# Changing a nanobody against a Mesonia STAS/SEC14 domain protein

The surface covered by this nanobody (VHH) lay mostly along one helix of its target, a STAS/SEC14 domain-containing protein from Mesonia. The helix mixed acidic side chains with hydrophobic ones and a lysine, and it was flanked by a strand and a second helical stretch. All structures and binding effects described here were computed, not measured.

Target sequence: MPRTSPIIVISNEISTVEIYESYAISTITEGLALDHEHIDWFSDLFDKYYPNTKFGYIANRVNAYSINPLTYYRTAQYKNLSAFAIVCKSQRQKDMAFYEKRFYNKPFNVFMEIENAINWVEETI

Starting nanobody: EVQLVESGGGLVQPGGSLRLSCVGSGRGFGTFPVGWYRQAPGQEPEFLARIYSFGDTDYADSVKGRFTISRDLAKSTVYLQMDYLKPEDTAVYYCNARRLWTGYDAWGQGTQVTVSS

Folding the sequences together gives this model.
């Protein structure tokens, strides 16, 4: 895999996030129910590492978790977030991701392989 | 609502050290980025340092190597350690809890630091 190493990896009770120059890869904690307060944490992270640049976000769905889909309306307002990708491991996750897509009015795509998500993000930002 | 109270200011000799404290209260204080700014008479406020809930820090070039921001979550307190103080560090120092995405912005009342012989 010719992907560069992350600049930094940040972990807490919400997620493990790998920060790259123009995109971040997040693995959400097993069993978490994402809601508005969790999105605030991500916003502080992105303000730190992508303050003046367009970037992409990749949700690597290794773990099972749920998300309040109404949070996507707020997330779409984040000016510099220009591509949102979900990497799925199963058809069930893919079906869920397509449902979530309905709530997000900016570039949003679903992939089965992380490399394809990275390529799409880099072309779209 | 987040409330912030600074303390630890005072008179110090050039070359000396001082530690400022910012005690926070209110819902969600520990989740906010917390920063220190200073303002001398007749000047615009100057950013000094910030600490994020995930532990990362930012420093203004003017204070790198001399100032250190840290926090104690158990005490709801953010500290600014200031070493090798110079007369030009004389100012009122403010702490701030802020989230850019939501526009939330809370300020303390400030603490005076005076560096003079």
């Amino acid at each position: 895999m010719p992907r560069t190493s992350p600049i930094i990896v940040i972990s807490n009770e919400i997620s493990t996030v790998e920060i790259y120059e123009s995109y971040a890869i997040s693995t959400i904690t097993e069993g978490l129910a994402l809601d508005h307060e969790h999105i605030d944490w991500f916003s502080d992270l992105f303000d730190k590492y992508y303050p003046n640049t367009k970037f992409g976000y990749i949700a690597n769905r290794v773990n099972a978790y749920s998300i309040n889909p109404l949070t996507y309306y707020r997330t779409a307002q984040y000016k510099n977030l220009s591509a949102f990708a979900i990497v799925c491991k199963s058809q069930r996750q893919k079906d869920m991701a397509f449902y979530e897509k309905r709530f997000y009015n900016k570039p949003f795509n679903v992939f089965m392989e992380i490399e394809n998500a990275i390529n799409w993000v880099e072309e779209t930002i | 609502e987040v409330q912030l109270v600074e303390s630890g200011g005072g008179l110090v000799q050039p070359g000396g050290s001082l530690r400022l404290s910012c005690v926070g209260s209110g819902r969600g204080f520990g989740t906010f980025p917390v920063g220190w700014y200073r303002q001398a008479p007749g000047q615009e406020p100057e950013f000094l340092a910030r600490i994020y809930s995930f532990g990362d820090t930012d420093y203004a070039d003017s204070v790198k190597g001399r100032f250190t921001i840290s926090r104690d979550l158990a005490k709801s307190t953010v500290y600014l350690q200031m070493d090798y103080l110079k007369p030009e560090d004389t100012a009122v120092y403010y702490c701030n809890a802020r989230r850019l995405w939501t526009g939330y912005d809370a300020w303390g009342q400030g603490t005076q630091v005076t560096v003079s012989s």

Residues are numbered sequentially along each chain, not by an antibody scheme. At the start, the binder's CDR2 faced target residues I10, D44, L45, K48 and Y49. Its CDR3 ran past the target's D40, D44 and D47 toward R74 and Y78, and CDR1 touched D44. Each round made a change to the template, meaning the best design up to that point.

## Round 1: W101K

The binder was altered by W101K, and its predicted grip on the target was greatly loosened. In CDR3, W101 had rested against target residues I39, D40, S43, R74, T75 and Y78. With lysine, the binder could not be placed reliably. This patch probably needed a broad nonpolar face, and a positive charge may have been unwelcome beside R74.

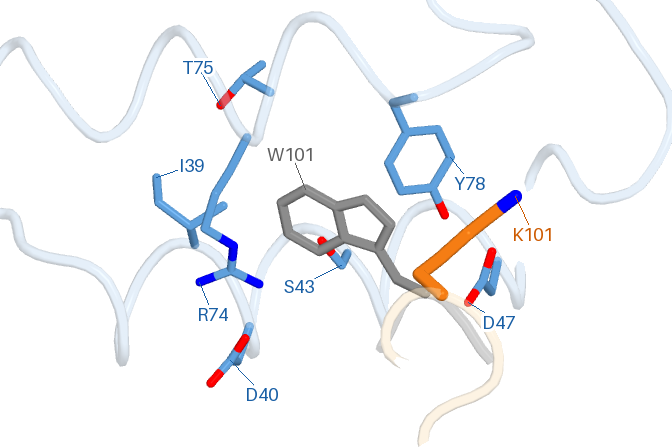
W101K near target I39, D40, S43, R74, T75 and Y78, with the old side chain gray, the new one orange and target residues blue. These views use one predicted model apiece and draw its polar contacts as dashes; some don't hold up in repeat predictions, and the text doesn't count them.

## Round 2: S53M

In the S53M variant, the modelled hold on the target was much weaker. S53, in CDR2, had only grazed the target's W41, and methionine left the binding position uncertain. Light contact need not mean spare room, and the longer side chain may have been too big.

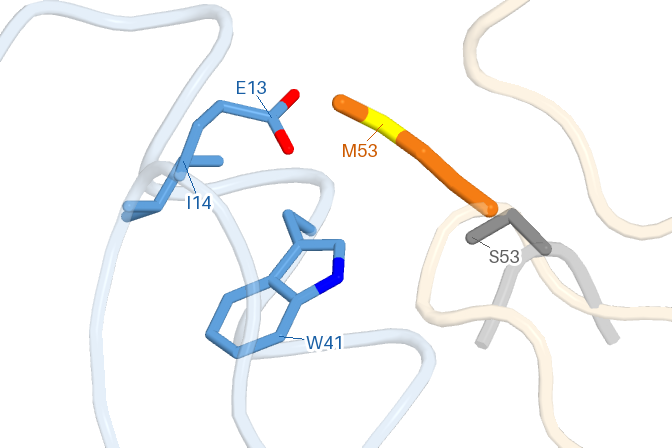
S53M near target E13, I14 and W41.

## Round 3: P33R

With P33R, the binder was expected to bind far less tightly. The CDR1 proline had lain against target D44. Arginine kept that contact and formed salt bridges to D44 and D47. Elsewhere, binder R27 paired with target E37, and binder Y52 and the S53 backbone engaged D44.

However, binder R99 lost its own salt bridge to D44, and binder D58 stopped packing against target K48. The new arginine may have displaced an established partner while removing a proline that shaped the loop.

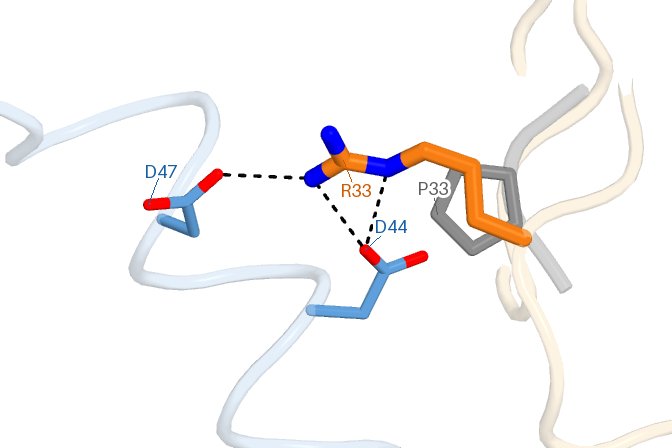
P33R with target D44 and D47.

## Round 4: D58T

Evaluating D58T suggested poorer binding to the target. D58, at the end of CDR2, had leaned on target K48 and formed a salt bridge with it. Threonine offered only a hydrogen bond, apparently an incomplete substitute for an opposite charge.

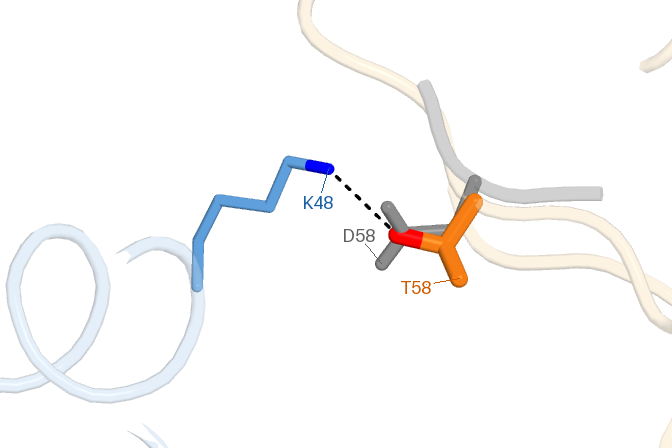
D58T with target K48.

## Round 5: D56M

Grafting D56M onto the template loosened its predicted grip. The CDR2 aspartate had been hydrogen-bonded to target Y49. Methionine instead settled against target I8 and K48, while binder D58 lost its packing on K48. The added nonpolar contact seemingly did not repay the loss of a negative charge near that lysine.

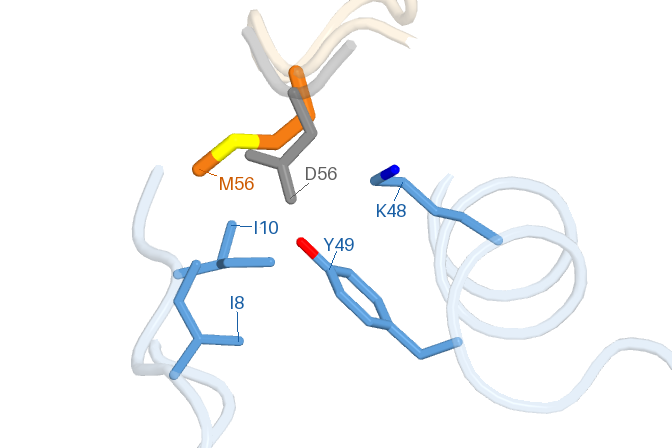
D56M among target I8, I10, K48 and Y49.

## Round 6: D56W

The change D56W sharply weakened the computed hold. Where aspartate had bonded to target Y49, tryptophan gave no dependable model of the complex. Like methionine, it removed the charge, and its rigid bulk may also have crowded CDR2.

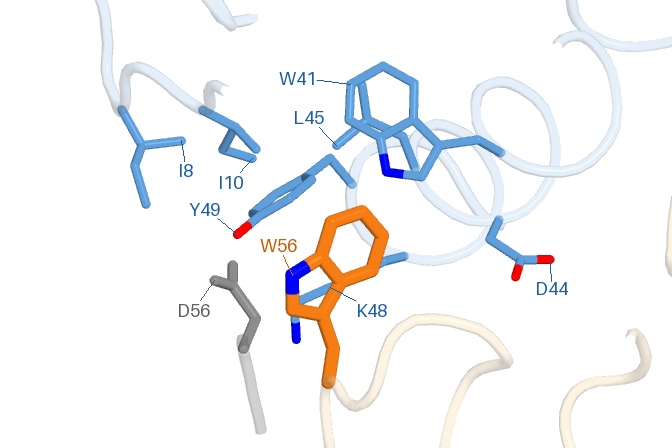
D56W near target I8, I10, L45, K48 and Y49.

## Round 7: S53R

In the S53R variant, predicted binding was much weaker. Arginine replaced the serine at the edge of target W41, and no convincing bound arrangement emerged. Since charged arginine and nonpolar methionine fared alike, size was the likeliest shared problem.

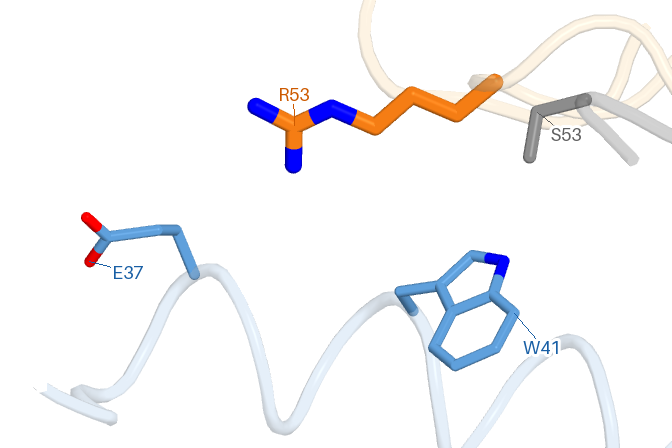
S53R near target E37 and W41.

## Round 8: L100R

With L100R, the binder was expected to bind more tightly, and this variant became the template. The CDR3 leucine had lain against target D47, and arginine did the same. No salt bridge appeared, but a positive side chain plausibly suited this acidic surface better. Binder S53 also gained a hydrogen bond to target W41, while binder D58 gave up its packing against K48.

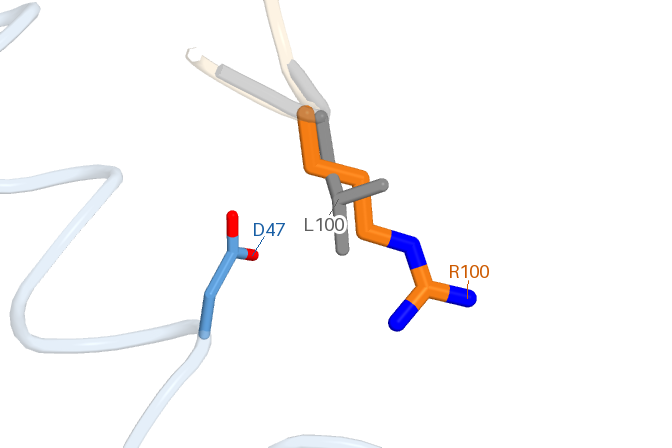
L100R with target D47.

## Round 9: T102H

Modelling T102H suggested far poorer binding. T102, in CDR3, had just brushed target D40 and R74. Histidine found no lasting contact, and the binder shifted on the target. Binder R98 formed salt bridges to D44 and D47, R99 lost its contacts with D40 and D44, and R100 moved from D47 to D40. The larger ring may have pushed the loop out of register with the acidic helix.

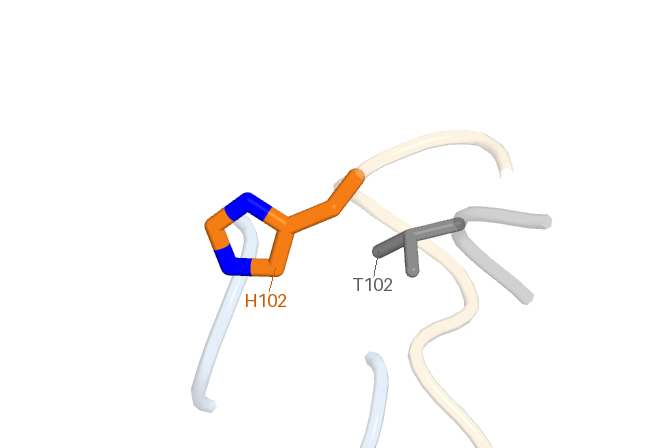
T102H, with the old binder laid onto the new pose and no target residue close enough to draw.

## Round 10: R100T

Introducing R100T into the template loosened its predicted grip. Arginine had rested on target D47, which the shorter threonine scarcely reached. The side effects of round 8 were also reversed: binder S53 lost its hydrogen bond to W41, and D58 packed against K48 again. Taken with leucine, this suggested that position 100 benefited from length and positive charge.

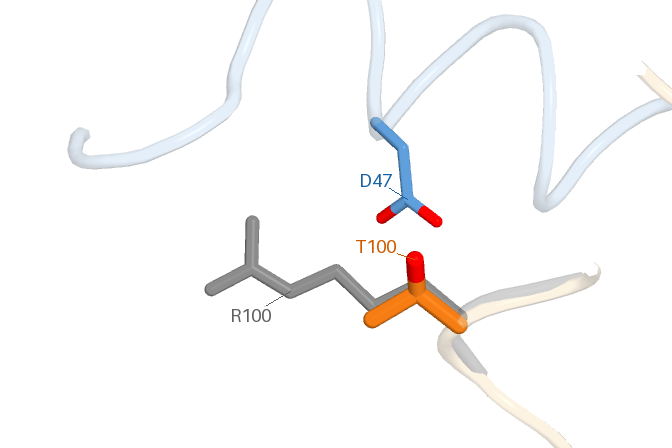
R100T with target D47.

## Round 11: F54K

The binder was altered by F54K, which greatly reduced its predicted affinity. F54, in CDR2, had nestled among target I10, W41, D44, L45 and K48, where the strand met the helix. The lysine variant had no trustworthy placement. Burying a charge in this largely hydrophobic site, next to another lysine, was probably costly.

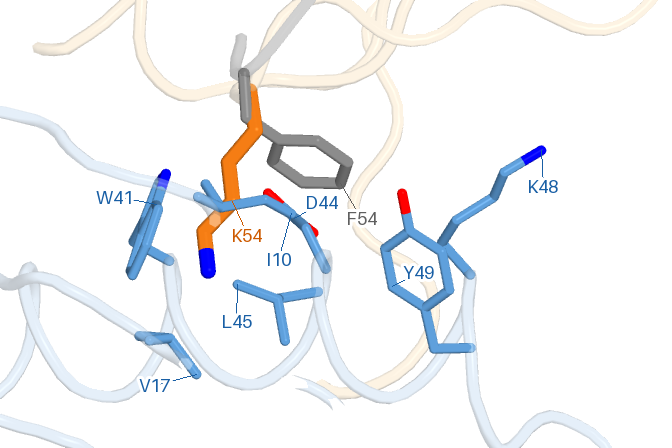
F54K, laid onto the earlier design's pose, near target I10, W41, D44, L45 and K48.

## Round 12: F54L

In the F54L variant, the modelled hold was far weaker. Leucine preserved the nonpolar character of the phenylalanine beside target I10, W41 and L45, yet the complex could not be modelled with confidence. Hydrophobicity alone seemed insufficient, perhaps because a short, branched side chain could not fill the space of a flat ring.

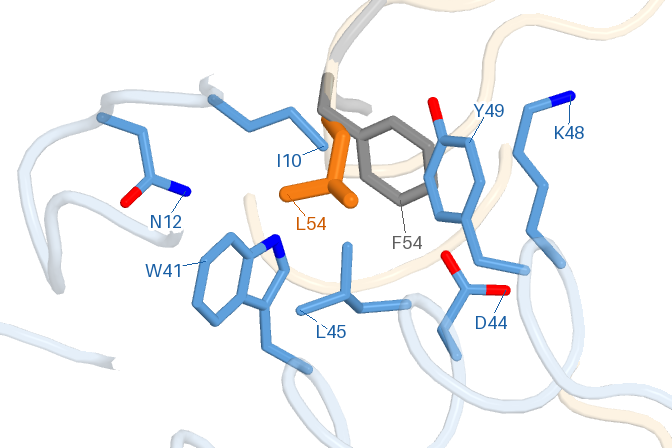
F54L near target I10, W41, D44, L45 and K48.

## Round 13: W101F

With W101F, tighter binding was expected, and the change joined L100R in the template. Phenylalanine kept the tryptophan's contacts with target S43, R74 and Y78, gave up I39, D40 and T75, and reached Q77. Unlike lysine, it retained an aromatic face. The smaller ring may have seated more comfortably, although the contacts alone did not explain the gain.

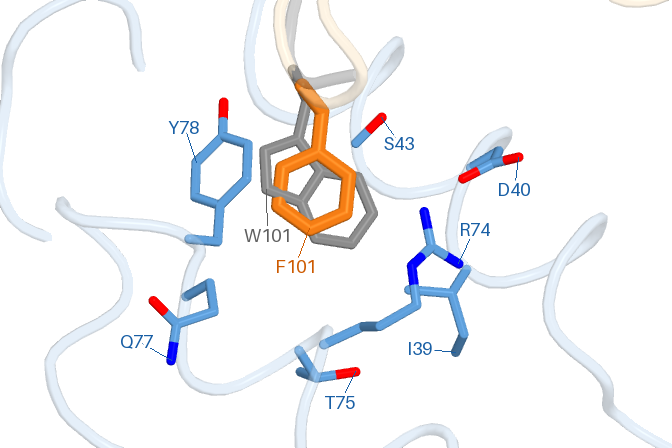
W101F with target S43, R74, Q77 and Y78, and nearby I39, D40 and T75.

## Round 14: F54Y

Assessing F54Y suggested much poorer binding. Tyrosine still met target I10, W41 and L45 but lost the phenylalanine's contacts with D44 and K48. Binder D56 now lay against K48, and binder S53 lost its hydrogen bond to W41. The site apparently could not accept an extra hydroxyl without disturbing the ring and its neighbors.

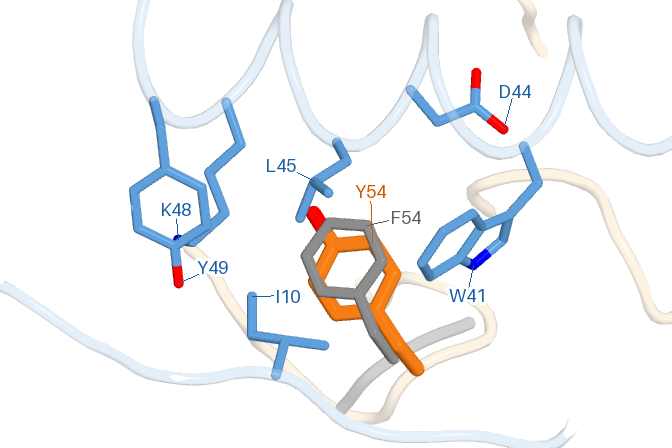
F54Y among target I10, W41, D44, L45 and K48.

## Round 15: R99P

Grafting R99P onto the template severely loosened its predicted grip. R99, in CDR3, had lain along target D40 and D44 and formed a salt bridge with D44. The proline variant found no credible binding position. Proline both removed the charge and restricted the backbone, and either could have been responsible.

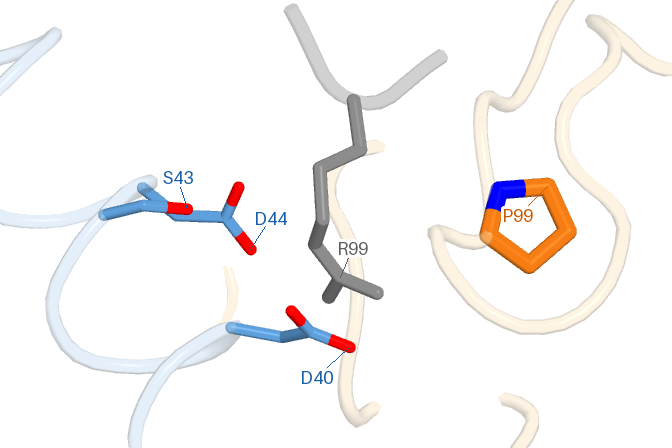
R99P, laid onto the earlier design's pose, near target D40, S43 and D44.

## Round 16: F54M

The change F54M greatly weakened the computed hold. Methionine reached target I10 and L45 but not W41, D44 or K48, all of which phenylalanine had touched. A slender, flexible chain seemed unable to span the site as the ring had.

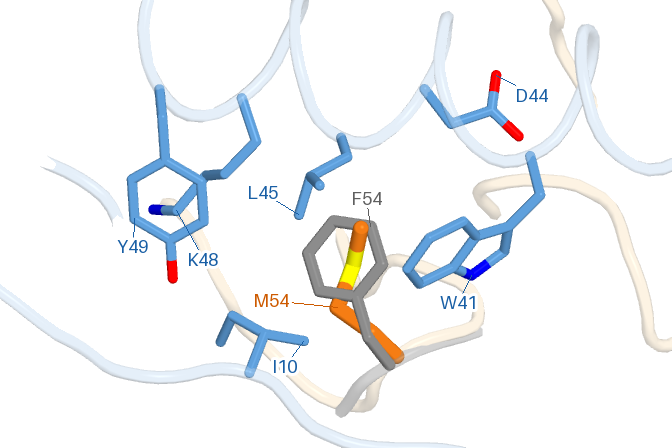
F54M among target I10, W41, D44, L45 and K48.

## Round 17: D56E

In the D56E variant, the predicted hold was stronger, and the change was carried into the template. Glutamate gave up the aspartate's hydrogen bond to target Y49 and only skimmed I8, I10, K48 and Y49. Such faint contacts did not account for the improvement. Unlike methionine and tryptophan, however, glutamate kept a negative charge near K48, which may have mattered more than the hydrogen bond.

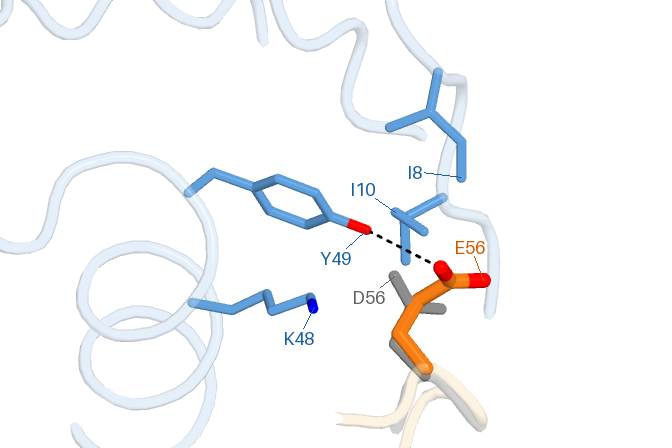
D56E among target I8, I10, K48 and Y49.

## Round 18: F54M

With F54M, this time on the template carrying E56, the binder was expected to bind far less tightly. Methionine touched target I10, D44 and L45 but lacked the phenylalanine's contacts with W41 and K48. Binder S53 switched its hydrogen bond from W41 to D44. As in round 16, the site appeared incompletely filled.

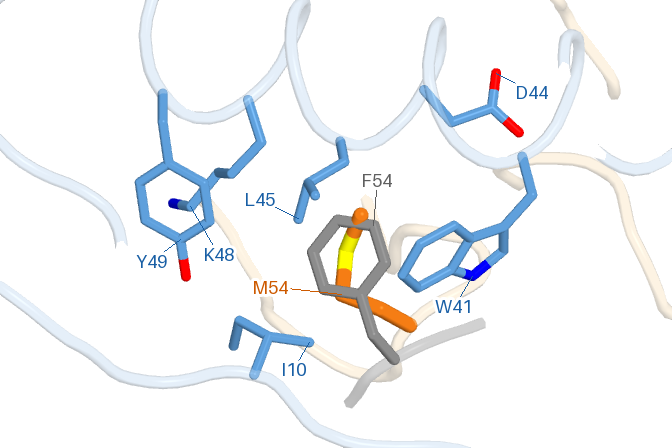
F54M near target I10, W41, D44, L45, K48 and Y49.

## The final design

The best design was the template from round 17, combining D56E + L100R + W101F. It was predicted to bind far better than the starting nanobody, and its interface was modelled with confidence.

Final nanobody: EVQLVESGGGLVQPGGSLRLSCVGSGRGFGTFPVGWYRQAPGQEPEFLARIYSFGETDYADSVKGRFTISRDLAKSTVYLQMDYLKPEDTAVYYCNARRRFTGYDAWGQGTQVTVSS

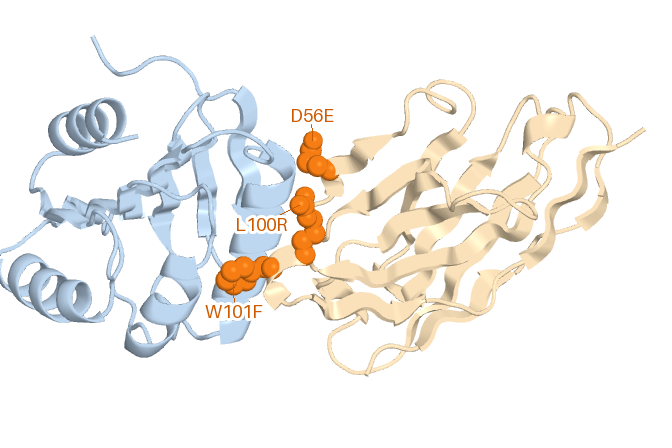
The final complex, with the target pale blue, the binder pale orange and the side chains that differ from the start as orange spheres.

## What this target wants from a binder

The predictions favored two aromatic anchors, both phenylalanine. Binder F54 sat among target I10, W41, D44, L45 and K48, where lysine, leucine, methionine and even tyrosine fared much worse. Binder F101 lay against target S43, R74, Q77 and Y78, where it surpassed tryptophan.

Around these anchors, the predictions favored complementary charge. Binder R99 rested on target D40 and formed a salt bridge with D44, while R100 covered D47. Target K48 was best matched by acidic side chains, with binder D58 forming a salt bridge and E56 nearby. Binder Y52 and the T57 backbone also engaged that lysine.

Compact residues were preferred at the remaining binder positions tested: P33 against target D44, S53 hydrogen-bonded to W41, and T102 at the margin. The changes to avoid, according to the predictions, were added bulk at these positions, loss of either aromatic ring, uncharged replacements at 56, 58, 99 or 100, and new salt bridges gained at the expense of the pairing between binder R99 and target D44.